Target, RNA polymerase sigma factor: MEQSSKSVCDQPVFTELFETHAEAVRNLIYYKCGDRDQAEDVMQEAFIKLWDHCKKVLFDKAKGFLCTVANNLFLNQVARKKVRLEYSKIPRSNKNVESPDFVMEEKEFMDKLQRAIGELPDGQREVFLLNRIDKKTYKEIAEMLEISVKAVEKRMHNALKKMRVLIKNI

Starting minibinder: PTEAEKYAAEAYRLILEASKEALKEVKQMDDLIDLLVYLAIQFPEALRNGNVQAVKDTIKVAKEKIKELKNQ

Backbone model:
């Protein structure tokens, strides 16, 4: 009772939720689109929505609420702009890795690697990156994406299979 | 060109060499995949922020992976 009586509307409680979950929510969107600024914006808007609904959202359900809202906000932005539907065809900005000291082979390798990851189906890419980069368990990923653990296992298996093929051909 | 970018070029060359060895076993390929994913996803952020130590750590891990692959 005492833990379930924490109010998301209390500023210290809300701040704790932000500090605890903001990175994971941002990374969820980042793995969908490859755009850091867009992922930051979606994450911040999801927390604004959490605050707006704080009377209805239990503390223990706040992470699920944030992930659901962030996914929906992202889908609405994709529908409005259309540009993000071609994620795999638009490489990540190479400004961050371009250098006078890089030879052309290293630049081409970086581009191919980023494109290969972007060409994974969205569901496979997000499960794969949440597990391998953010070290989330299959159970945690299933909760974040609102899918079964069996679906997470299948997406992970398929992602690894594709990555092995892509690496051999890179 | 930053110091981090110079180390990034070395890391990419090491990873290209490691890929030649990864065809021997699926387990070794999965370990290489983890390193390559780090390079593709988190490493651009380290470069943008000038995080030389994170780039150097990637080189160390890549060298260790190549050594492991050669010792099998």
């Amino acid at each position: 009772m005492e833990q379930s009586s924490k109010s998301v509307c209390d500023q210290p409680v809300f701040t704790e939720l932000f500090e605890t979950h903001a990175e994971a929510v941002r990374n969820l969107i980042y793995y969908k689109c490859g755009d850091r600024d867009q992922a930051e914006d979606v994450m911040q808007e999801a927390f604004i929505k959490l605050w707006d609904h704080c009377k209805k959202v239990l503390f223990d359900k706040a992470k699920g609420f944030l992930c659901t809202v962030a996914n929906n906000l992202f889908l609405n932005q994709v529908a409005r702009k259309k540009v993000r539907l071609e994620y795999s065809k638009i490489p990540r900005s190479n400004k961050n890795v371009e250098s006078p000291d890089f030879v052309m082979e290293e630049k081409e390798f970086m581009d191919k690697l980023q494109r290969a990851i972007g060409e994974l189906p969205d569901g496979q890419r997000e499960v794969f990156l949440l597990n391998r980069i953010d070290k989330k368990t299959y159970k945690e990923i299933a909760e974040m994406l609102e899918i079964s653990v069996k679906a997470v296992e299948k997406r992970m298996h398929n992602a690894l299979k594709k990555m092995r093929v892509l690496i051999k051909n890179i | 060109p930053t110091e981090a970018e110079k180390y990034a070029a070395e890391a990419y060359r090491l990873i290209l060499e490691a890929s030649k060895e990864a065809l021997k076993e699926v387990k070794q390929m999965d370990d290489l995949i983890d390193l390559l994913v780090y390079l593709a996803i988190q490493f651009p952020e380290a470069l943008r922020n000038g995080n030389v130590q994170a780039v150097k750590d990637t080189i160390k891990v890549a060298k260790e992976k190549i050594k492991e692959l050669k010792n099998q």

All structures and binding outcomes described here were computed, not measured.

## Variant 1

Q42R and R48Q left predicted binding essentially unaffected. Binder R42 formed salt bridges with target E23 and D134 but lay near the like-charged R26. Binder Q48 removed a repulsion with target R36, along with most of that contact. These effects may have cancelled, and the starting design remained the parent sequence.

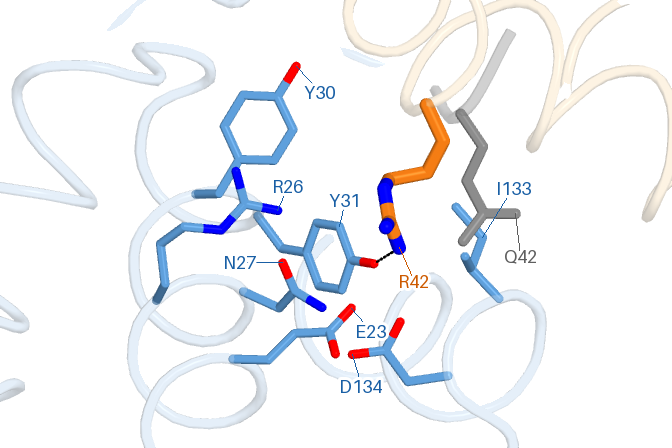
Q42R (old side chain gray, new orange) with target E23, R26, I133 and D134 (blue). The close-ups each come from a single predicted structure, whose polar contacts are dashed; some don't hold up in repeat predictions, and the text doesn't count them.

## Variant 2

Under A8I and Y38E, the modelled interface became stronger. Neither new side chain steadily contacted the target, and the old tyrosine had only grazed target I133. Binder I41 gained packing against target Y30, suggesting an indirect benefit. Both substitutions were kept.

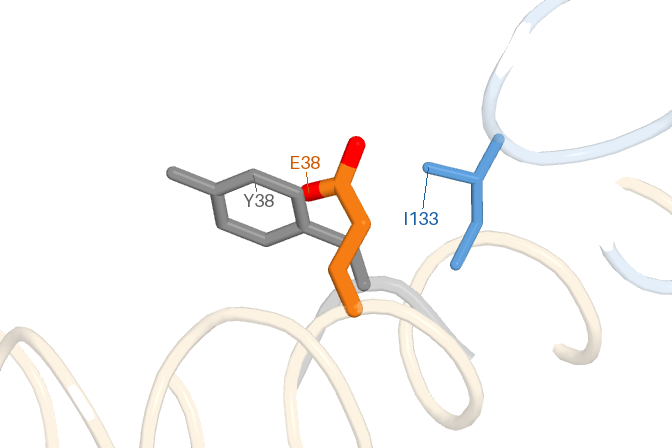
Y38E with target I133.

## Variant 3

L39V and V52E were introduced, and predicted binding declined. The shorter binder V39 retained target L113 but lost M110, while binder E52 placed a charge against target F102. Either could have impaired hydrophobic packing, and neither was retained.

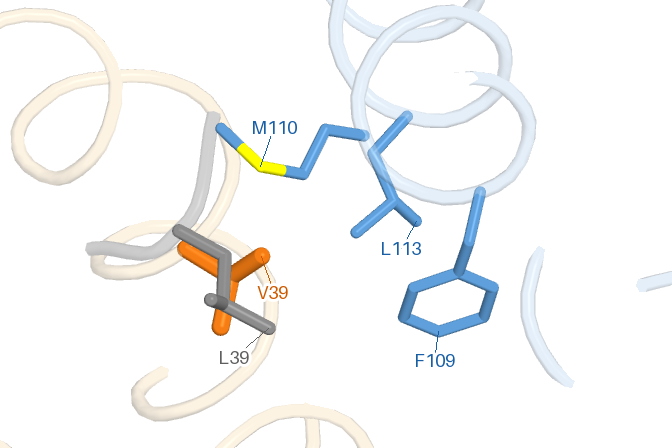
L39V with target F109, M110 and L113.

## Variant 4

With I8A and E25N, the design became a weaker binder in the prediction. Neither position had steady target contacts before or after, leaving no direct explanation. The pose shifted, separating binder L39 from target L113 and binder I41 from target Y30. The parent sequence stood.

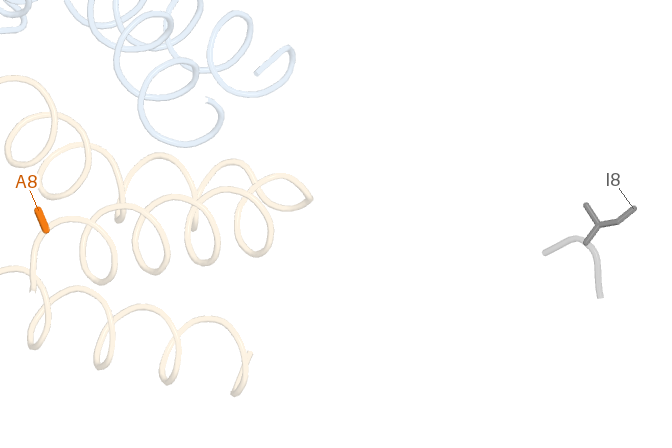
I8A, with the old binder superimposed on the new pose.

## Variant 5

The variant carrying I15A and L16Y was predicted to outperform the parent sequence. Both positions had lacked steady contacts in the parent; in a shifted pose, binder A15 met target M110, and binder Y16 lay against target E106 and F109. Binder Y12 also gained target M104, E106 and K107. A small side chain beside an aromatic one may have seated helix 1 better, outweighing lost helix 2 packing. Both substitutions were carried forward.

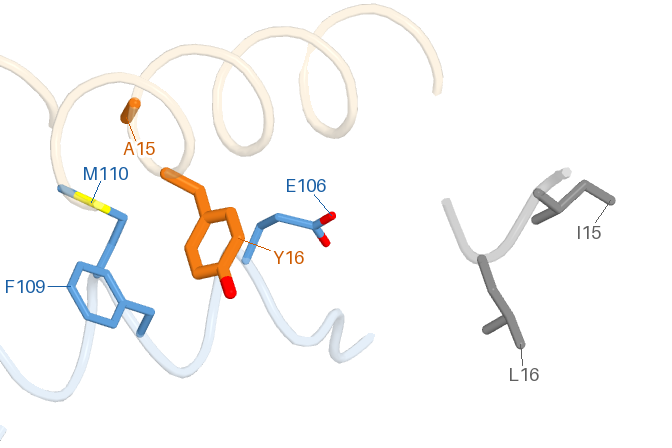
L16Y and I15A with target E106, F109 and M110, the old binder superimposed on the new pose.

## Variant 6

With A40Y and I41F, computed binding deteriorated. Both rings reached more of the target, including Y87 and I117, but the pose moved and binder Y12 lost target M104, E106 and K107. Added bulk on helix 2 may have displaced helix 1. The pair was discarded.

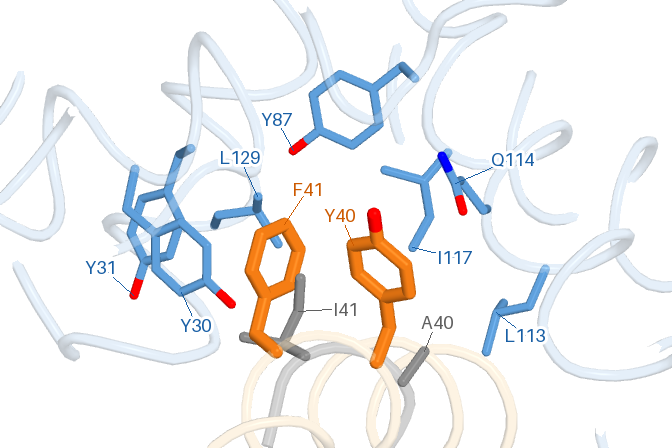
I41F and A40Y with target Y30, Y31, Y87, L113 and I117.

## Variant 7

Y12Q and M29E gave much poorer predicted binding. Binder Q12 only brushed target E106 and K107, where tyrosine had packed. Binder E29 kept target R164 but lost I167 and K168, suggesting that carboxylate replaced methionine's nonpolar packing poorly despite the basic neighbours. The two effects were not separated, and both substitutions were dropped.

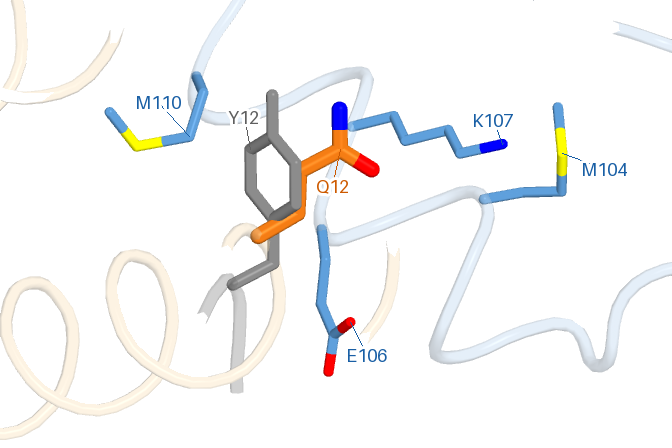
Y12Q with target M104, E106, K107 and M110.

## Variant 8

Under Y16M and E38Q, the predicted interface weakened. Binder M16 lost the ring's contacts with target E106 and F109, and binder Q38 lost the packing that glutamate made in the parent against target I133. Binder Y12 also shed contacts as the pose shifted, consistent with Y16 helping to position helix 1. Neither substitution was kept.

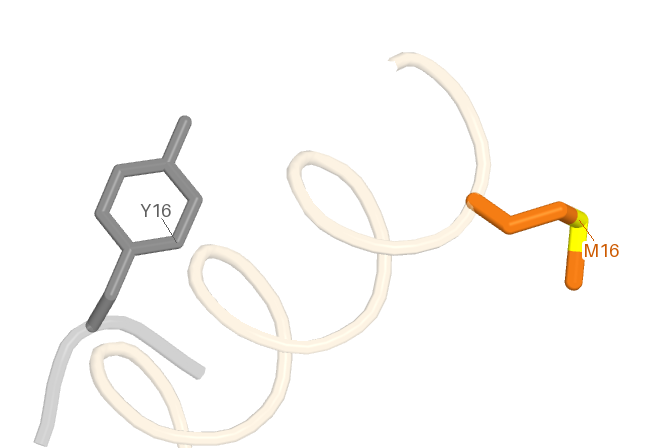
Y16M, with the old binder superimposed on the new pose.

## Variant 9

A9L and A40S were introduced, and computed binding fell sharply. Binder L9 lost alanine's contact with target M104, and binder Y12 lost packing in the shifted pose. Binder S40 kept target L113 and added a backbone hydrogen bond to Q114. Leucine may have been too large, or serine too polar for its surroundings. The parent sequence was retained.

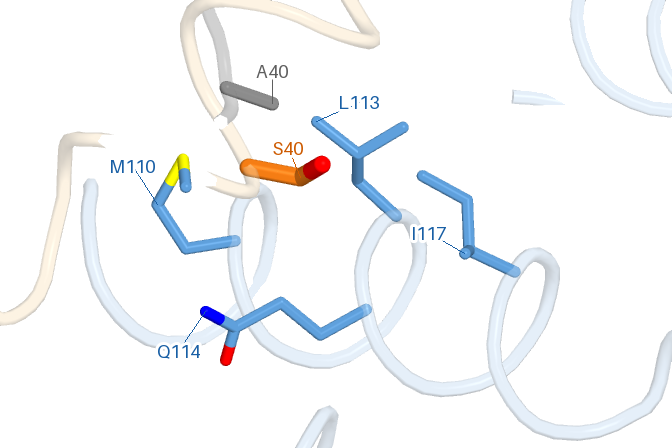
A40S with target M110, L113, Q114 and I117.

## Variant 10

Once E5I and D34P were made, the design was predicted to bind far more weakly. Binder position 5 had little contact to lose, but binder P34 forfeited the salt bridge to target R132. Proline also lacks a backbone amide hydrogen and may have distorted helix 2. The pose shifted, and the pair was discarded.

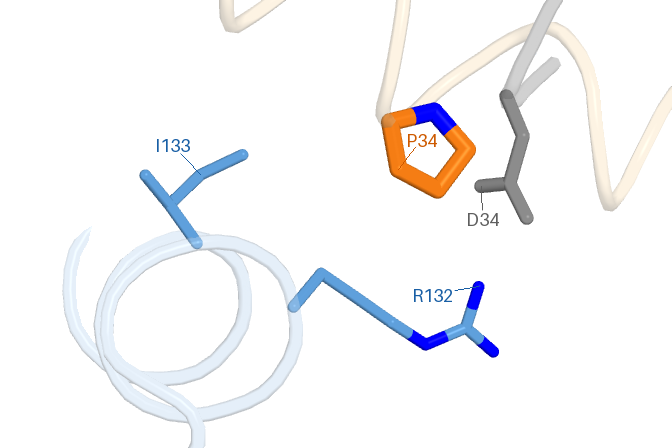
D34P with target R132 and I133.

## Variant 11

The variant carrying L23K and A40L roughly matched the parent sequence in predicted binding. Binder K23 lost target F109, while binder L40 extended beyond target L113 to I117 and I133. These changes may have offset each other, although a different pose complicated the comparison. Neither was carried forward.

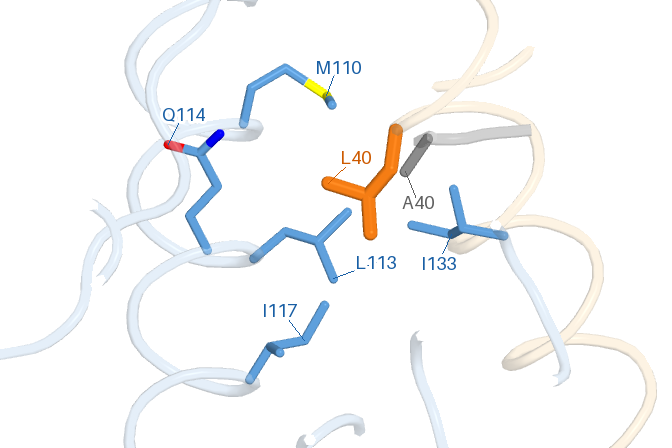
A40L with target L113, I117 and I133.

## Variant 12

With A15E and L36F, modelled binding worsened. Binder F36 added hydrophobic partners, including target M163, L166 and I170. However, binder E15 lost alanine's contact with target M110, and binder Y12 again lost packing as the pose moved. Gains on helix 2 apparently did not compensate for losses on helix 1, and the parent sequence stood.

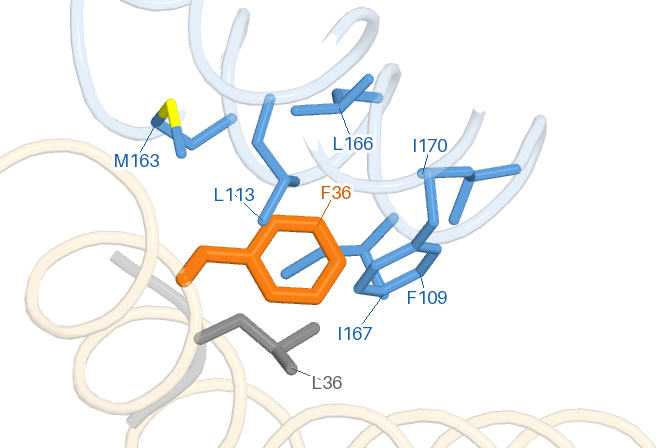
L36F with target F109, L113, M163, L166, I167 and I170.

## Variant 13

E25N and E45M improved predicted binding. Binder M45 exchanged a salt bridge with target R36 for packing against R26, Y30 and R36, plausibly because methionine suits an aromatic ring and the aliphatic stems of arginines. The pose shifted, bringing binder I8, A9 and Y12 onto target F102. Binder N25 made no steady contact, although an indirect contribution remained possible. Both substitutions were adopted.

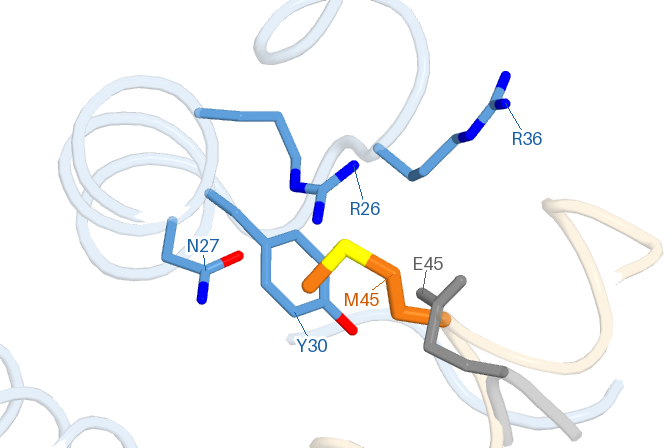
E45M with target R26, N27, Y30 and R36.

## Variant 14

Under Y12Q and A54E, the computed interface strengthened. Binder Q12 lost target F102 but retained E106, K107 and M110, while binder position 54 stayed off the interface, so the contacts did not explain the gain. The contrast with variant 7 suggested that M29E, or the different parent sequence, accounted for that earlier decline. Both substitutions were kept.

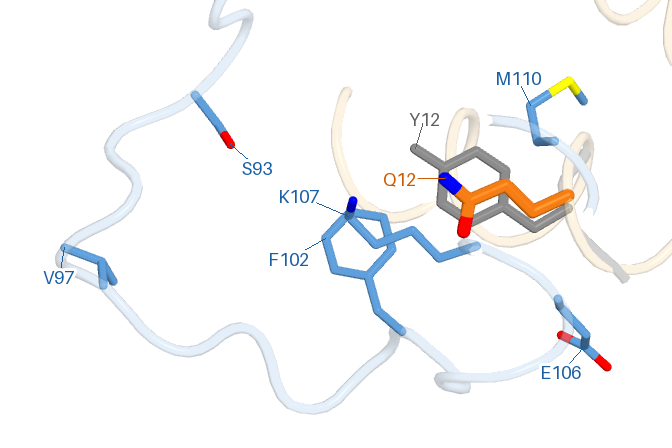
Y12Q with target F102, E106, K107 and M110.

## Variant 15

Y16F and D30G were introduced, and the predicted outcome was a large decline. Without the hydroxyl, binder F16 kept target E106 and F109 but lost E105. Binder G30 gave up the salt bridge to target R164, and glycine's flexibility may also have destabilized helix 2. Both substitutions were dropped.

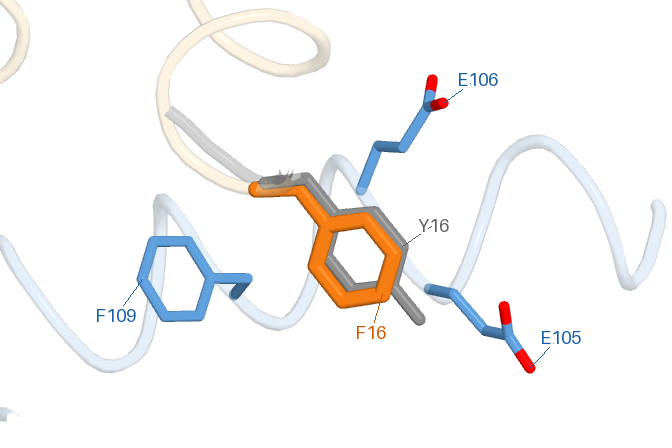
Y16F with target E105, E106 and F109.

## Variant 16

Once Q12Y and I41M were made, the design was expected to bind more weakly. Binder Y12 touched the same residues as glutamine had. Binder M41 preserved most of isoleucine's contacts but lost target Y31, so the branched side chain may have fitted better, although the reversion at position 12 could also have mattered. Neither was retained.

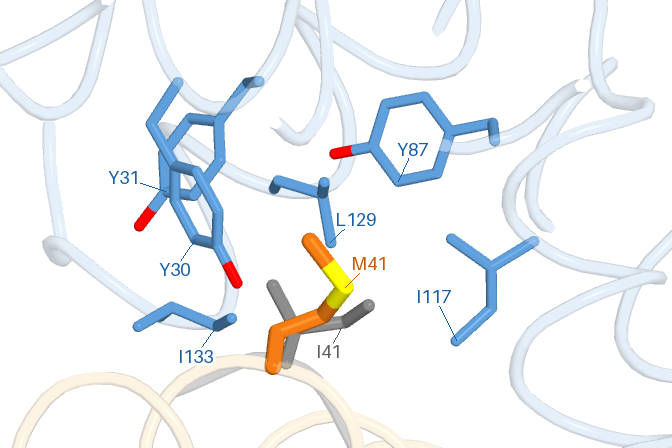
I41M with target Y30, Y31, Y87, I117, L129 and I133.

## Final design and target preferences

Variant 14 was the best overall, carrying A8I, Y12Q, I15A, L16Y, E25N, Y38E, E45M and A54E. It was predicted to bind far better than the starting design, with a confidently modelled interface.

Final sequence: PTEAEKYIAEAQRLAYEASKEALKNVKQMDDLIDLLVELAIQFPMALRNGNVQEVKDTIKVAKEKIKELKNQ

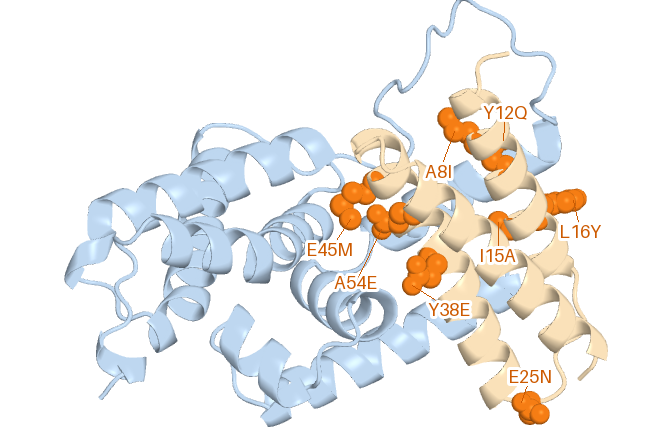
The final complex, with the target pale blue, the binder pale orange and substituted side chains as orange spheres.

Because substitutions came in pairs, preferences at single positions remain inferences. On binder helix 2, the predictions favored a hydrophobic face of moderate bulk: I33 and V37 against target F128, L36 and A40 against target L113, and I41 among target Y30, Y31, Y87 and I117. Flanking these, they favored methionine at binder positions 29 and 45, and acidic binder D30 and D34 paired with target R164 and R132.

On binder helix 1, they favored small residues at 9 and 15, tyrosine at 16 against target E105, E106 and F109, and, in the final background, glutamine at 12. Changes to avoid, judging from the variants predicted to bind worse, included glycine or proline replacing the bridging aspartates, glutamate at binder positions 15, 29 or 52, and aromatic residues at 36, 40 or 41, whose added contacts came with lost packing on helix 1.